# Fitting a helical minibinder against the loops of a Mortierella MIR domain

The chosen site on this MIR domain-containing protein from Mortierella posed an awkward chemical problem. It consisted mostly of loops, one rich in glycine and serine, so much of its surface was polar backbone. A binder had to cover that surface without stranding hydrogen-bonding groups, while also meeting a few greasy side chains nearby.

Target sequence: MPFPVFNHTNNDNLVHIGSKICLRHLGTGNYVRSTQRNYEGGSGQQIVMAVSNQAEHEDWWQVIAPSDQDIPHGNRVPYGSRIRLYHMATSKWLHSHQVKSPSSGQNEVSAFGNENTSDNNDIWIVEKDDGSSRDWDANDKFLLRHVGTGAYLHSHDTQFENDKEVTTFSGDRNDSDNLFGTRFG

Starting 63-residue minibinder: VKLRDLFSPERKANLEAWAEALRAKGVDVDSEMKEAQLEQFVKGNGGKPPTPELLEKAVAVLQ

The two are predicted to dock like this:
């Protein structure tokens, strides 16, 4: 494991650098998942999709600081912070870019890179649903704003195969399909 | 040994044609990360040469 997992105590609901988390889409109840399968068409990069309610081994993402920030492991993560999300099963960063999904016309989301290779399209800003400025708490609803596109992590009923599509959405920040929750692994 | 070192001459020549077309569009393809993105894009799109439609998509991947 290139990044030590932060171990939560019973009463610590705050997200830390190093936390192992899932990303649950609140509108569908599905989890953001990736596997070693790649898009046919689009970027050709690894598929990210929203899948059934069960938290599977491919649903775990680790909260990591951007590589150009000297932030200690285990620090709390205030809303408004820049983060990366490391897919623990495949060792790739949650990623987005301006490639459009043929299904929805929204921006493609993929998993790309490795622990030593990352760019601006791997950087997300975590925001609280109501815009307040406190530490990221696992009981909160939150958004993930993609730095490279300015668009929000998003999922909807548009299918990708038998699962739901995951995109970054350039529309209204207040779209309810931009809302996510989490729990620790 | 990098996996691209095992590419056929035809595949390697195609990737070089892609890189040249992207440079002509002003897109930087000179980093290891950009090269990997291009390789995955070309593979994911059937190994085809740079057509205008595919080139537009590749620009979107690499920016």
């Amino acid at each position: 494991m290139p990044f030590p997992v932060f171990n939560h105590t019973n009463n610590d609901n705050l997200v830390h650098i190093g936390s192992k988390i899932c990303l649950r889409h609140l509108g569908t109840g599905n989890y953001v998942r990736s596997t070693q399968r790649n898009y046919e068409g689009g970027s050709g990069q690894q598929i990210v999709m929203a899948v059934s309610n069960q938290a599977e081994h491919e649903d775990w993402w680790q909260v990591i600081a951007p590589s150009d920030q000297d932030i200690p492991h285990g620090n709390r993560v205030p809303y408004g912070s820049r983060i990366r999300l490391y897919h623990m099963a495949t060792s790739k960063w949650l990623h987005s870019h301006q490639v459009k999904s043929p299904s929805s016309g929204q921006n493609e989301v993929s998993a790309f890179g490795n622990e030593n290779t990352s760019d601006n399209n791997d950087i997300w800003i975590v925001e609280k649903d109501d815009g307040s400025s406190r530490d990221w708490d696992a009981n909160d609803k939150f958004l993930l704003r993609h730095v490279g596109t300015g668009a929000y992590l998003h999922s909807h009923d548009t299918q990708f195969e038998n699962d739901k599509e995951v995109t970054t959405f350039s529309g209204d920040r207040n779209d309810s399909d931009n809302l996510f929750g989490t729990r620790f692994g | 040994v990098k996996l691209r070192d095992l590419f056929s001459p035809e595949r390697k020549a195609n990737l070089e044609a892609w890189a040249e077309a992207l440079r002509a569009k002003g897109v930087d393809v000179d980093s290891e990360m950009k090269e990997a993105q291009l390789e995955q894009f070309v593979k994911g799109n059937g190994g085809k040469p740079p057509t205008p439609e595919l080139l537009e998509k590749a620009v979107a991947v690499l920016q």

All structures and binding effects described here were computed, and none was measured.

In the starting model, the binder's second helix laid Met33, Gln37 and Gln40 against target Phe112. Further along, binder Phe41, Gly44 and Asn45 met the target loop spanning Gly41 to Gly44. From the third helix, binder Ala60 and Val61 touched target Val99. Each mutant was compared with the template, meaning the best design up to that point.

## A36Q

A36Q left computed binding about unchanged, and was not kept. Binder Ala36, in the second helix, only grazed target Phe112, and the longer, polar glutamine did no more. Elsewhere, binder Met33 lost contact with target Ser118 and binder Gln40 lost its hydrogen bond to the backbone of target Gly44, at no evident net cost.

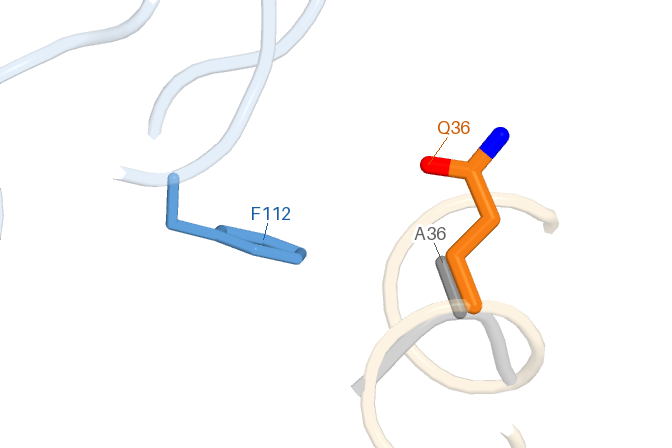
A36Q beside target Phe112, with the old side chain in gray, the new one in orange and target residues in blue. Here and below, any dashes link polar atoms that lie close in one sampled model; some don't hold up in repeat predictions, and the text doesn't count them.

## Q40V and N45L

Together, Q40V and N45L were predicted to weaken binding severely. Binder Gln40 and Asn45 had hydrogen-bonded to the backbone of target Gly44 and Gly42, respectively. Valine and leucine side chains cannot do that, which may explain why no reliable bound structure emerged. The two effects could not be separated.

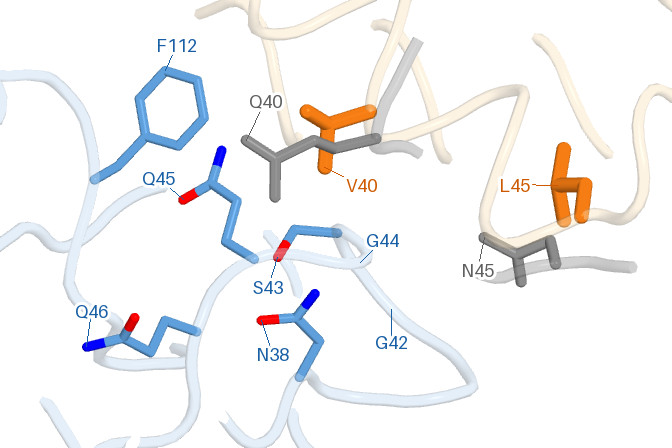
Q40V and N45L with target Asn38, Gly42 through Gln46, and Phe112.

## Q37Y

The Q37Y mutant was predicted to bind far worse. Binder Gln37 had rested against target Phe112. An aromatic partner might seem natural there, but the mutant's placement on the target became uncertain. Perhaps a rigid ring could not fit where the slender, flexible glutamine had.

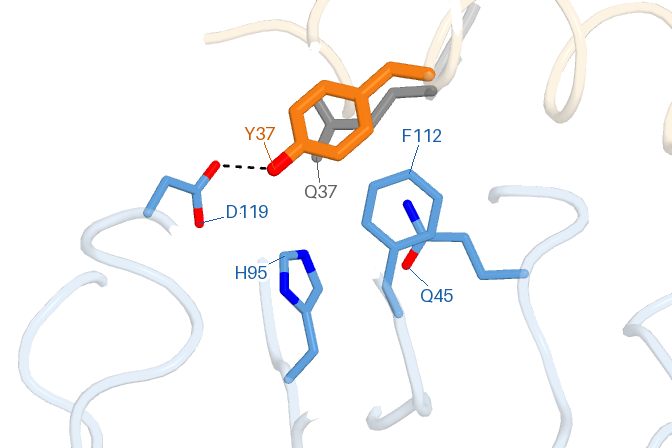
Q37Y amid target Gln45, His95, Phe112 and Asp119.

## F41M

Computed binding fell sharply with F41M. Binder Phe41 had covered target Gly42 and Ser43 while forming a backbone hydrogen bond with the serine. Methionine preserved hydrophobicity, yet gave no trustworthy complex. Glycine leaves the peptide backbone exposed, and a flat ring probably lay on that surface better than a flexible chain could.

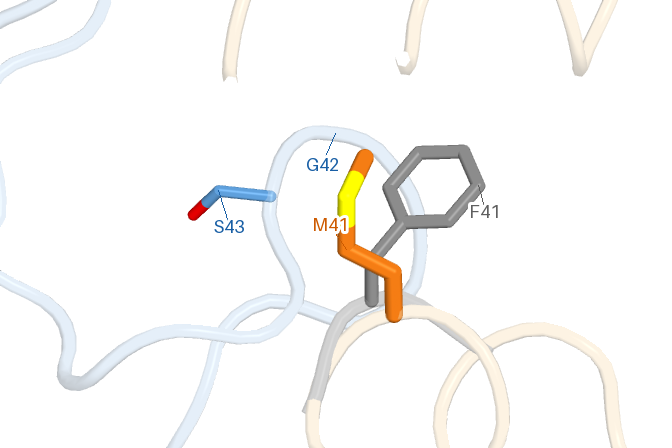
F41M, overlaid on the earlier design's pose, near target Gly42 and Ser43.

## Q63L

Q63L was predicted to strengthen binding, and this mutant became the template. At the binder's C-terminus, Gln63 had only brushed target Asn121, whereas Leu63 hydrogen-bonded to it through the backbone. Any side-chain effect was presumably indirect, and since the bond did not persist in later models, it was a weak explanation.

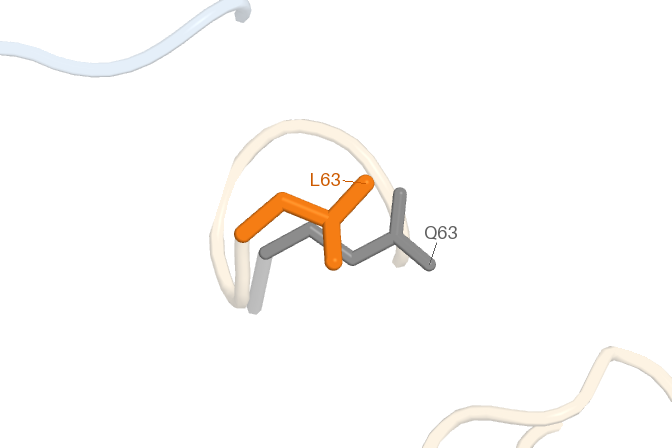
Q63L, with no target residue near enough to be drawn.

## G44A

G44A was expected to hurt binding and was dropped. Binder position 44, in the second helix, kept its backbone hydrogen bond with target Gly41, and the new methyl group packed against that residue. However, binder Phe41 came off target Ser43 and binder Asn45 off target Gly41. Even a methyl may have disturbed this close fit, despite a new salt bridge between binder Lys34 and target Asp119.

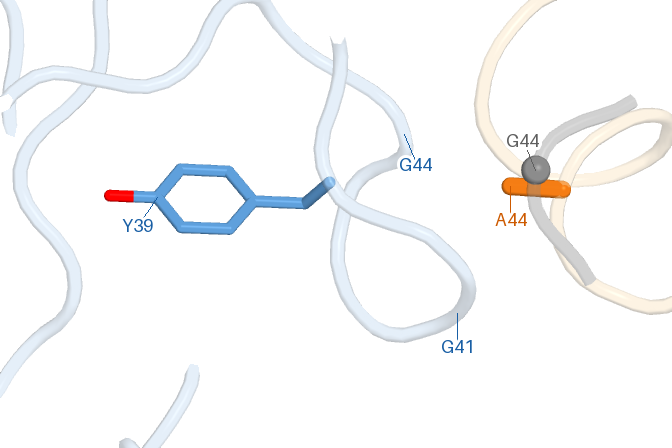
G44A next to target Tyr39, Gly41 and Gly44.

## Q37N and V61N

Combining Q37N with V61N was predicted to be very harmful. In the template, binder Gln37 hydrogen-bonded to target His95 besides touching Phe112, and binder Val61 packed against target Ser43 and Val99. The mutant could not be placed with confidence. Asparagine may have been too short at 37 or too polar at 61, or both.

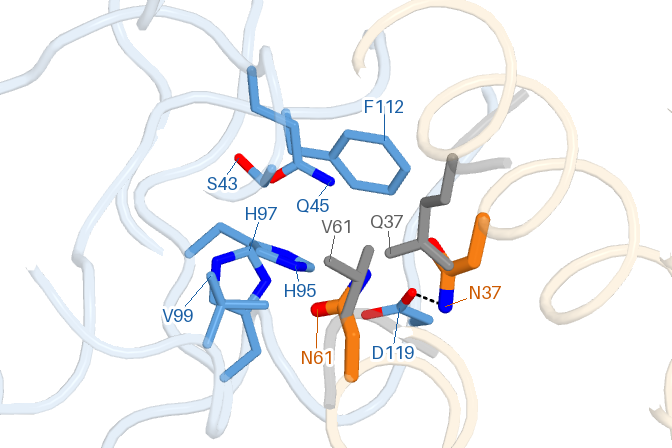
Q37N and V61N with target Ser43, Gln45, His95, His97, Val99, Phe112 and Asp119.

## K57T

Computed binding went up with K57T, which joined Leu63 in the template. Binder Lys57, in the third helix, had scarcely reached target Val99. Threonine packed against both that valine and target Gly42. A compact, uncharged side chain with a methyl group plausibly suited this small nonpolar patch better than a long, charged one.

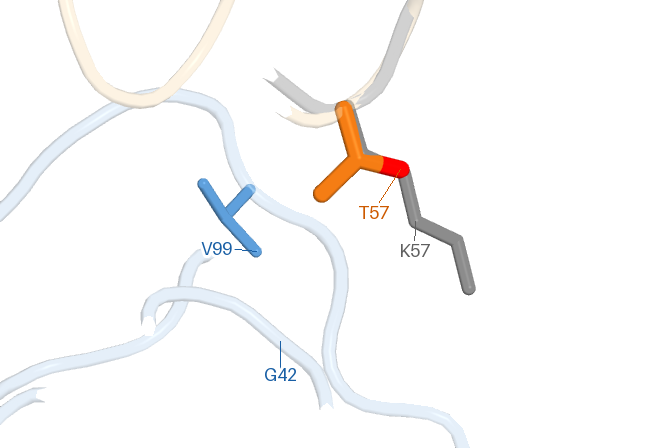
K57T alongside target Gly42 and Val99.

## G44S and L63M

The mutant carrying G44S and L63M was predicted to bind worse. Binder Ser44 lacked the glycine's backbone hydrogen bond to target Gly41 and only skimmed the loop, while binder Met63 stayed as marginal to target Asn121 as leucine had been. New contacts with target Phe112 and Asp119 came with lost packing by binder Asn45 and Thr57. Crowding at 44 was a likely contributor, though this pair did not isolate it.

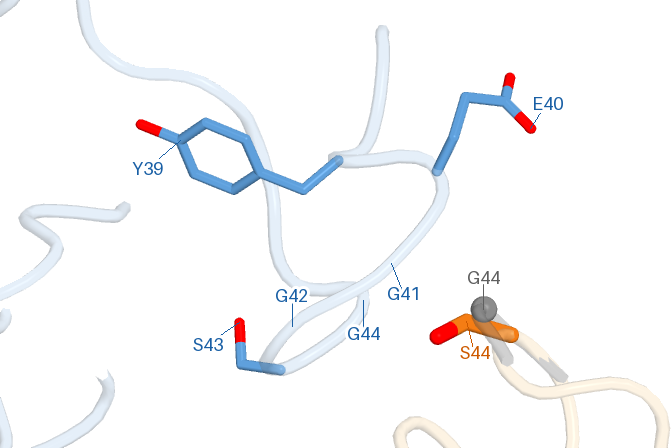
G44S against the target loop from Tyr39 to Gly44.

## A36Q and L63Q

Pairing A36Q with L63Q was predicted to weaken binding. Binder Gln36 made no lasting target contact, and binder Gln63, like leucine, hardly touched target Asn121. The Met33 and Gln40 contacts lost with A36Q alone disappeared again. Because A36Q had been neutral on the earlier template, suspicion fell on the reversal at 63, although the contacts offered no mechanism for that.

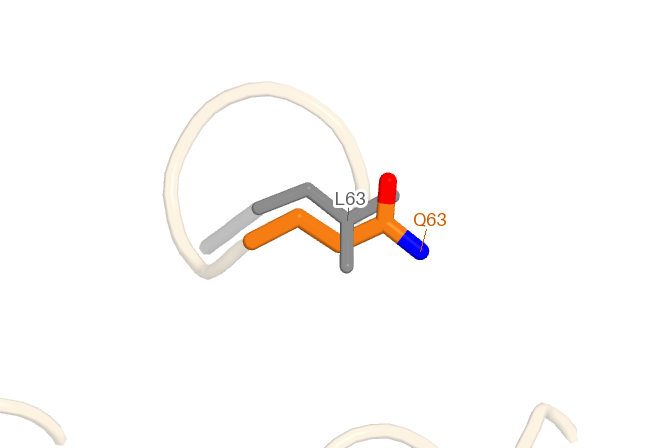
L63Q, with no target residue within drawing range.

## N45H

N45H was predicted to be harmless but no help, so the template kept asparagine. Binder His45 reproduced both the packing on target Gly41 and the hydrogen bond to the backbone of target Gly42. An imidazole NH can donate a hydrogen bond much as an amide can, which probably made the two interchangeable.

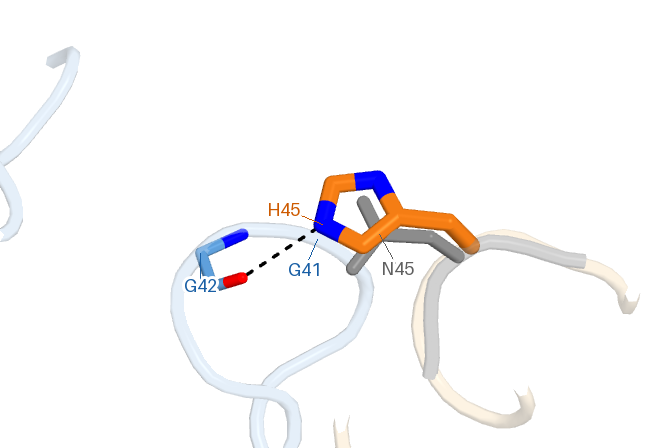
N45H facing target Gly41 and Gly42.

## G44A with Thr57 present

On the template containing Thr57, G44A lowered computed binding. Binder Ala44 packed on target Gly41 but this time lost the backbone hydrogen bond, and binder Gln40 slipped off target Phe112. The details differed from the earlier alanine mutant, yet both suggested that making room for a methyl cost contacts nearby.

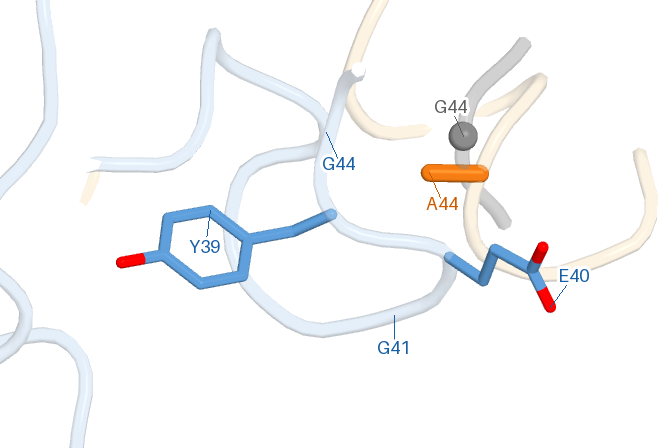
G44A near target Tyr39, Glu40, Gly41 and Gly44.

## F41Q

F41Q was expected to hurt binding badly. Replacing the binder ring that lay over target Gly42 and Ser43 left no dependable bound pose. Glutamine offered hydrogen-bonding groups to a polar loop, but like methionine it lacked a broad, flat face, which appeared to be what counted.

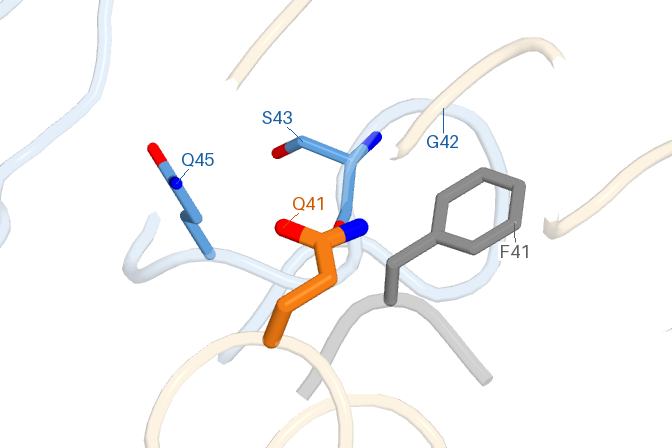
F41Q with target Gly42, Ser43 and Gln45.

## G44H

With G44H, computed binding dropped steeply. Binder His44 hydrogen-bonded to the backbone of target Tyr39 and Glu40, and further contacts appeared with target Gln98, Phe112 and Asp119. But the backbone bond to target Gly41 vanished, binder Phe41 left target Gly42, and binder Asn45 lost its hold on the loop. The bulky side chain seemed to gain its own contacts by displacing more valuable ones.

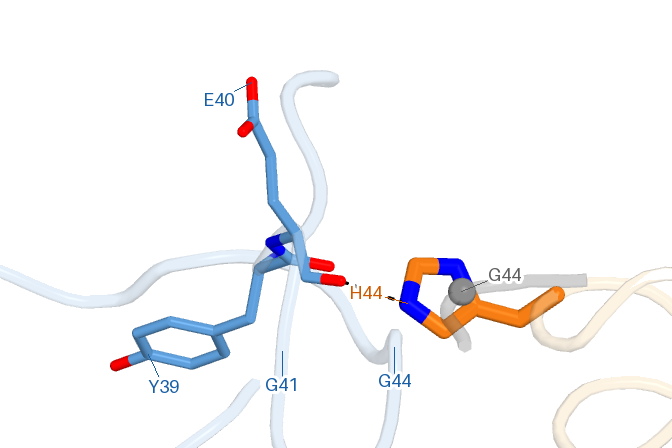
G44H among target Tyr39, Glu40, Gly41 and Gly44.

## L63Y

L63Y made little difference to predicted binding, and leucine stayed. Binder Tyr63 had the same glancing contact with target Asn121 as Leu63. The exposed chain end evidently had room for a ring but gave it nothing new to pack against.

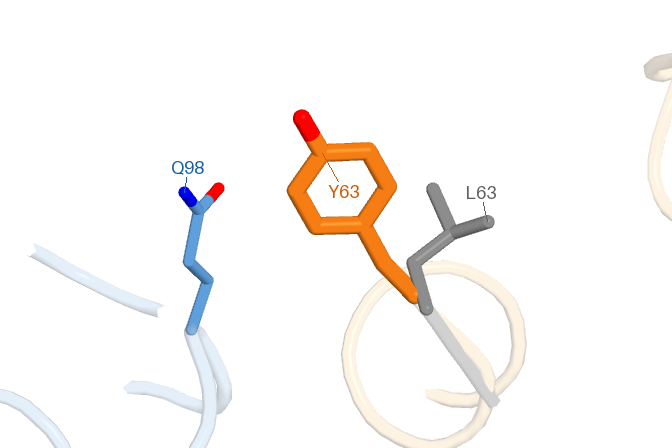
L63Y in the vicinity of target Gln98.

## A60V

A60V was predicted to weaken binding greatly. Binder Val60 touched target Gln98 and Val99 just as alanine had, so the contacts did not explain the drop. The branched side chain may have been too large for the gap, and valine also favors helices less than alanine does.

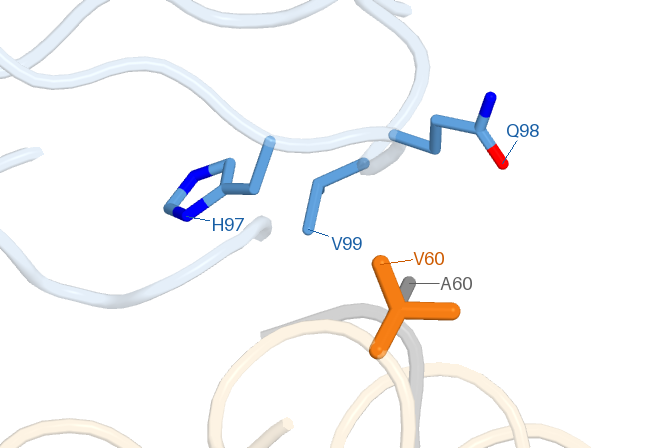
A60V opposite target His97, Gln98 and Val99.

## R11Q and N45H

R11Q together with N45H was predicted to bind better, and both were carried forward. Binder position 11, in the first helix, had no stable target contact as either arginine or glutamine. Binder His45 preserved asparagine's contacts with target Gly41 and Gly42, while binder Phe41 lost its packing on target Gly42. N45H alone had been neutral, which pointed to R11Q or the combination, but no contact accounted for the gain.

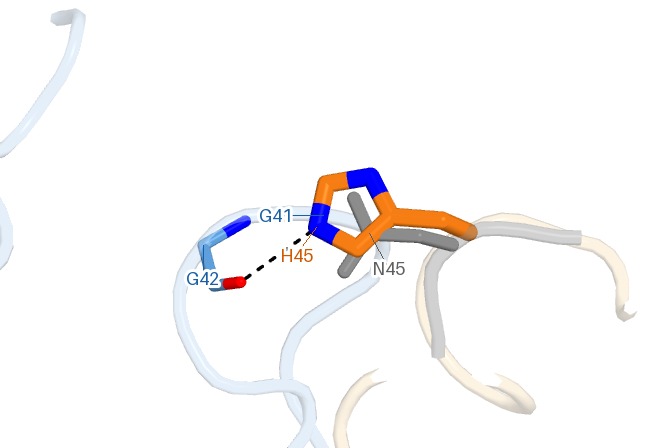
N45H beside target Gly41 and Gly42.

## F41T and G44L

The F41T and G44L double mutant was predicted to bind much worse and was discarded. Binder Thr41 hydrogen-bonded to the backbone of target Ser43 but lost the ring's packing. Binder Leu44 pressed on target Glu40, Gly41 and Gly44 without the glycine's backbone bond. Binder His45 and Thr57 also lost their grip, despite gains around target Phe112 and Asp119. Other substitutions at each position had already fared poorly, so both mutations may have contributed.

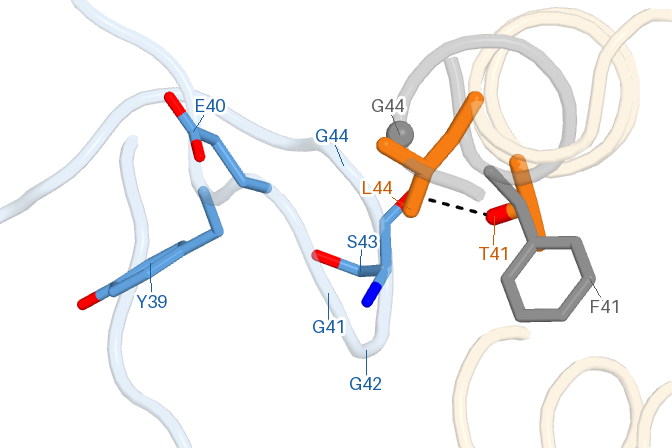
F41T and G44L along the target loop from Tyr39 to Gly44.

## The resulting design

The best design carried R11Q, N45H, K57T and Q63L. It was predicted to bind far better than the starting minibinder, with a confidently modelled interface.

Final sequence: VKLRDLFSPEQKANLEAWAEALRAKGVDVDSEMKEAQLEQFVKGHGGKPPTPELLETAVAVLL

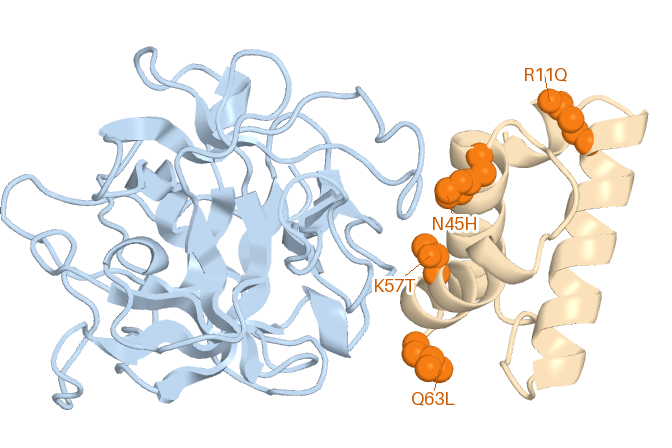
The whole final complex, with the target in pale blue, the binder in pale orange and side chains that differ from the start as orange spheres.

## What this target wanted from a binder

The predictions favored a close fit to the target's Gly41 to Gly44 loop. That meant phenylalanine at binder position 41, glycine at 44, and a hydrogen-bond donor such as asparagine or histidine at 45. Every mutant with a side chain at 44 lost computed binding, as did every mutant lacking the ring at 41, even when new contacts appeared.

Around target Phe112, the models favored keeping binder Gln37 and Gln40, which can pack with their stems and hydrogen-bond with their tips, although Gln40 was only changed as part of a pair. Binder Met33 also packed there but was never varied. Against target Val99, compact side chains were preferred: binder Thr57, Ala60 and Val61, the last likewise tested only in a pair. Leucine or tyrosine at binder position 63, and Gln11 alongside His45, were favored for reasons the contacts left open.

The predictions argued against tyrosine at binder position 37, extra bulk at 44 or 60, and trading both backbone-binding side chains at 40 and 45 for purely hydrophobic ones.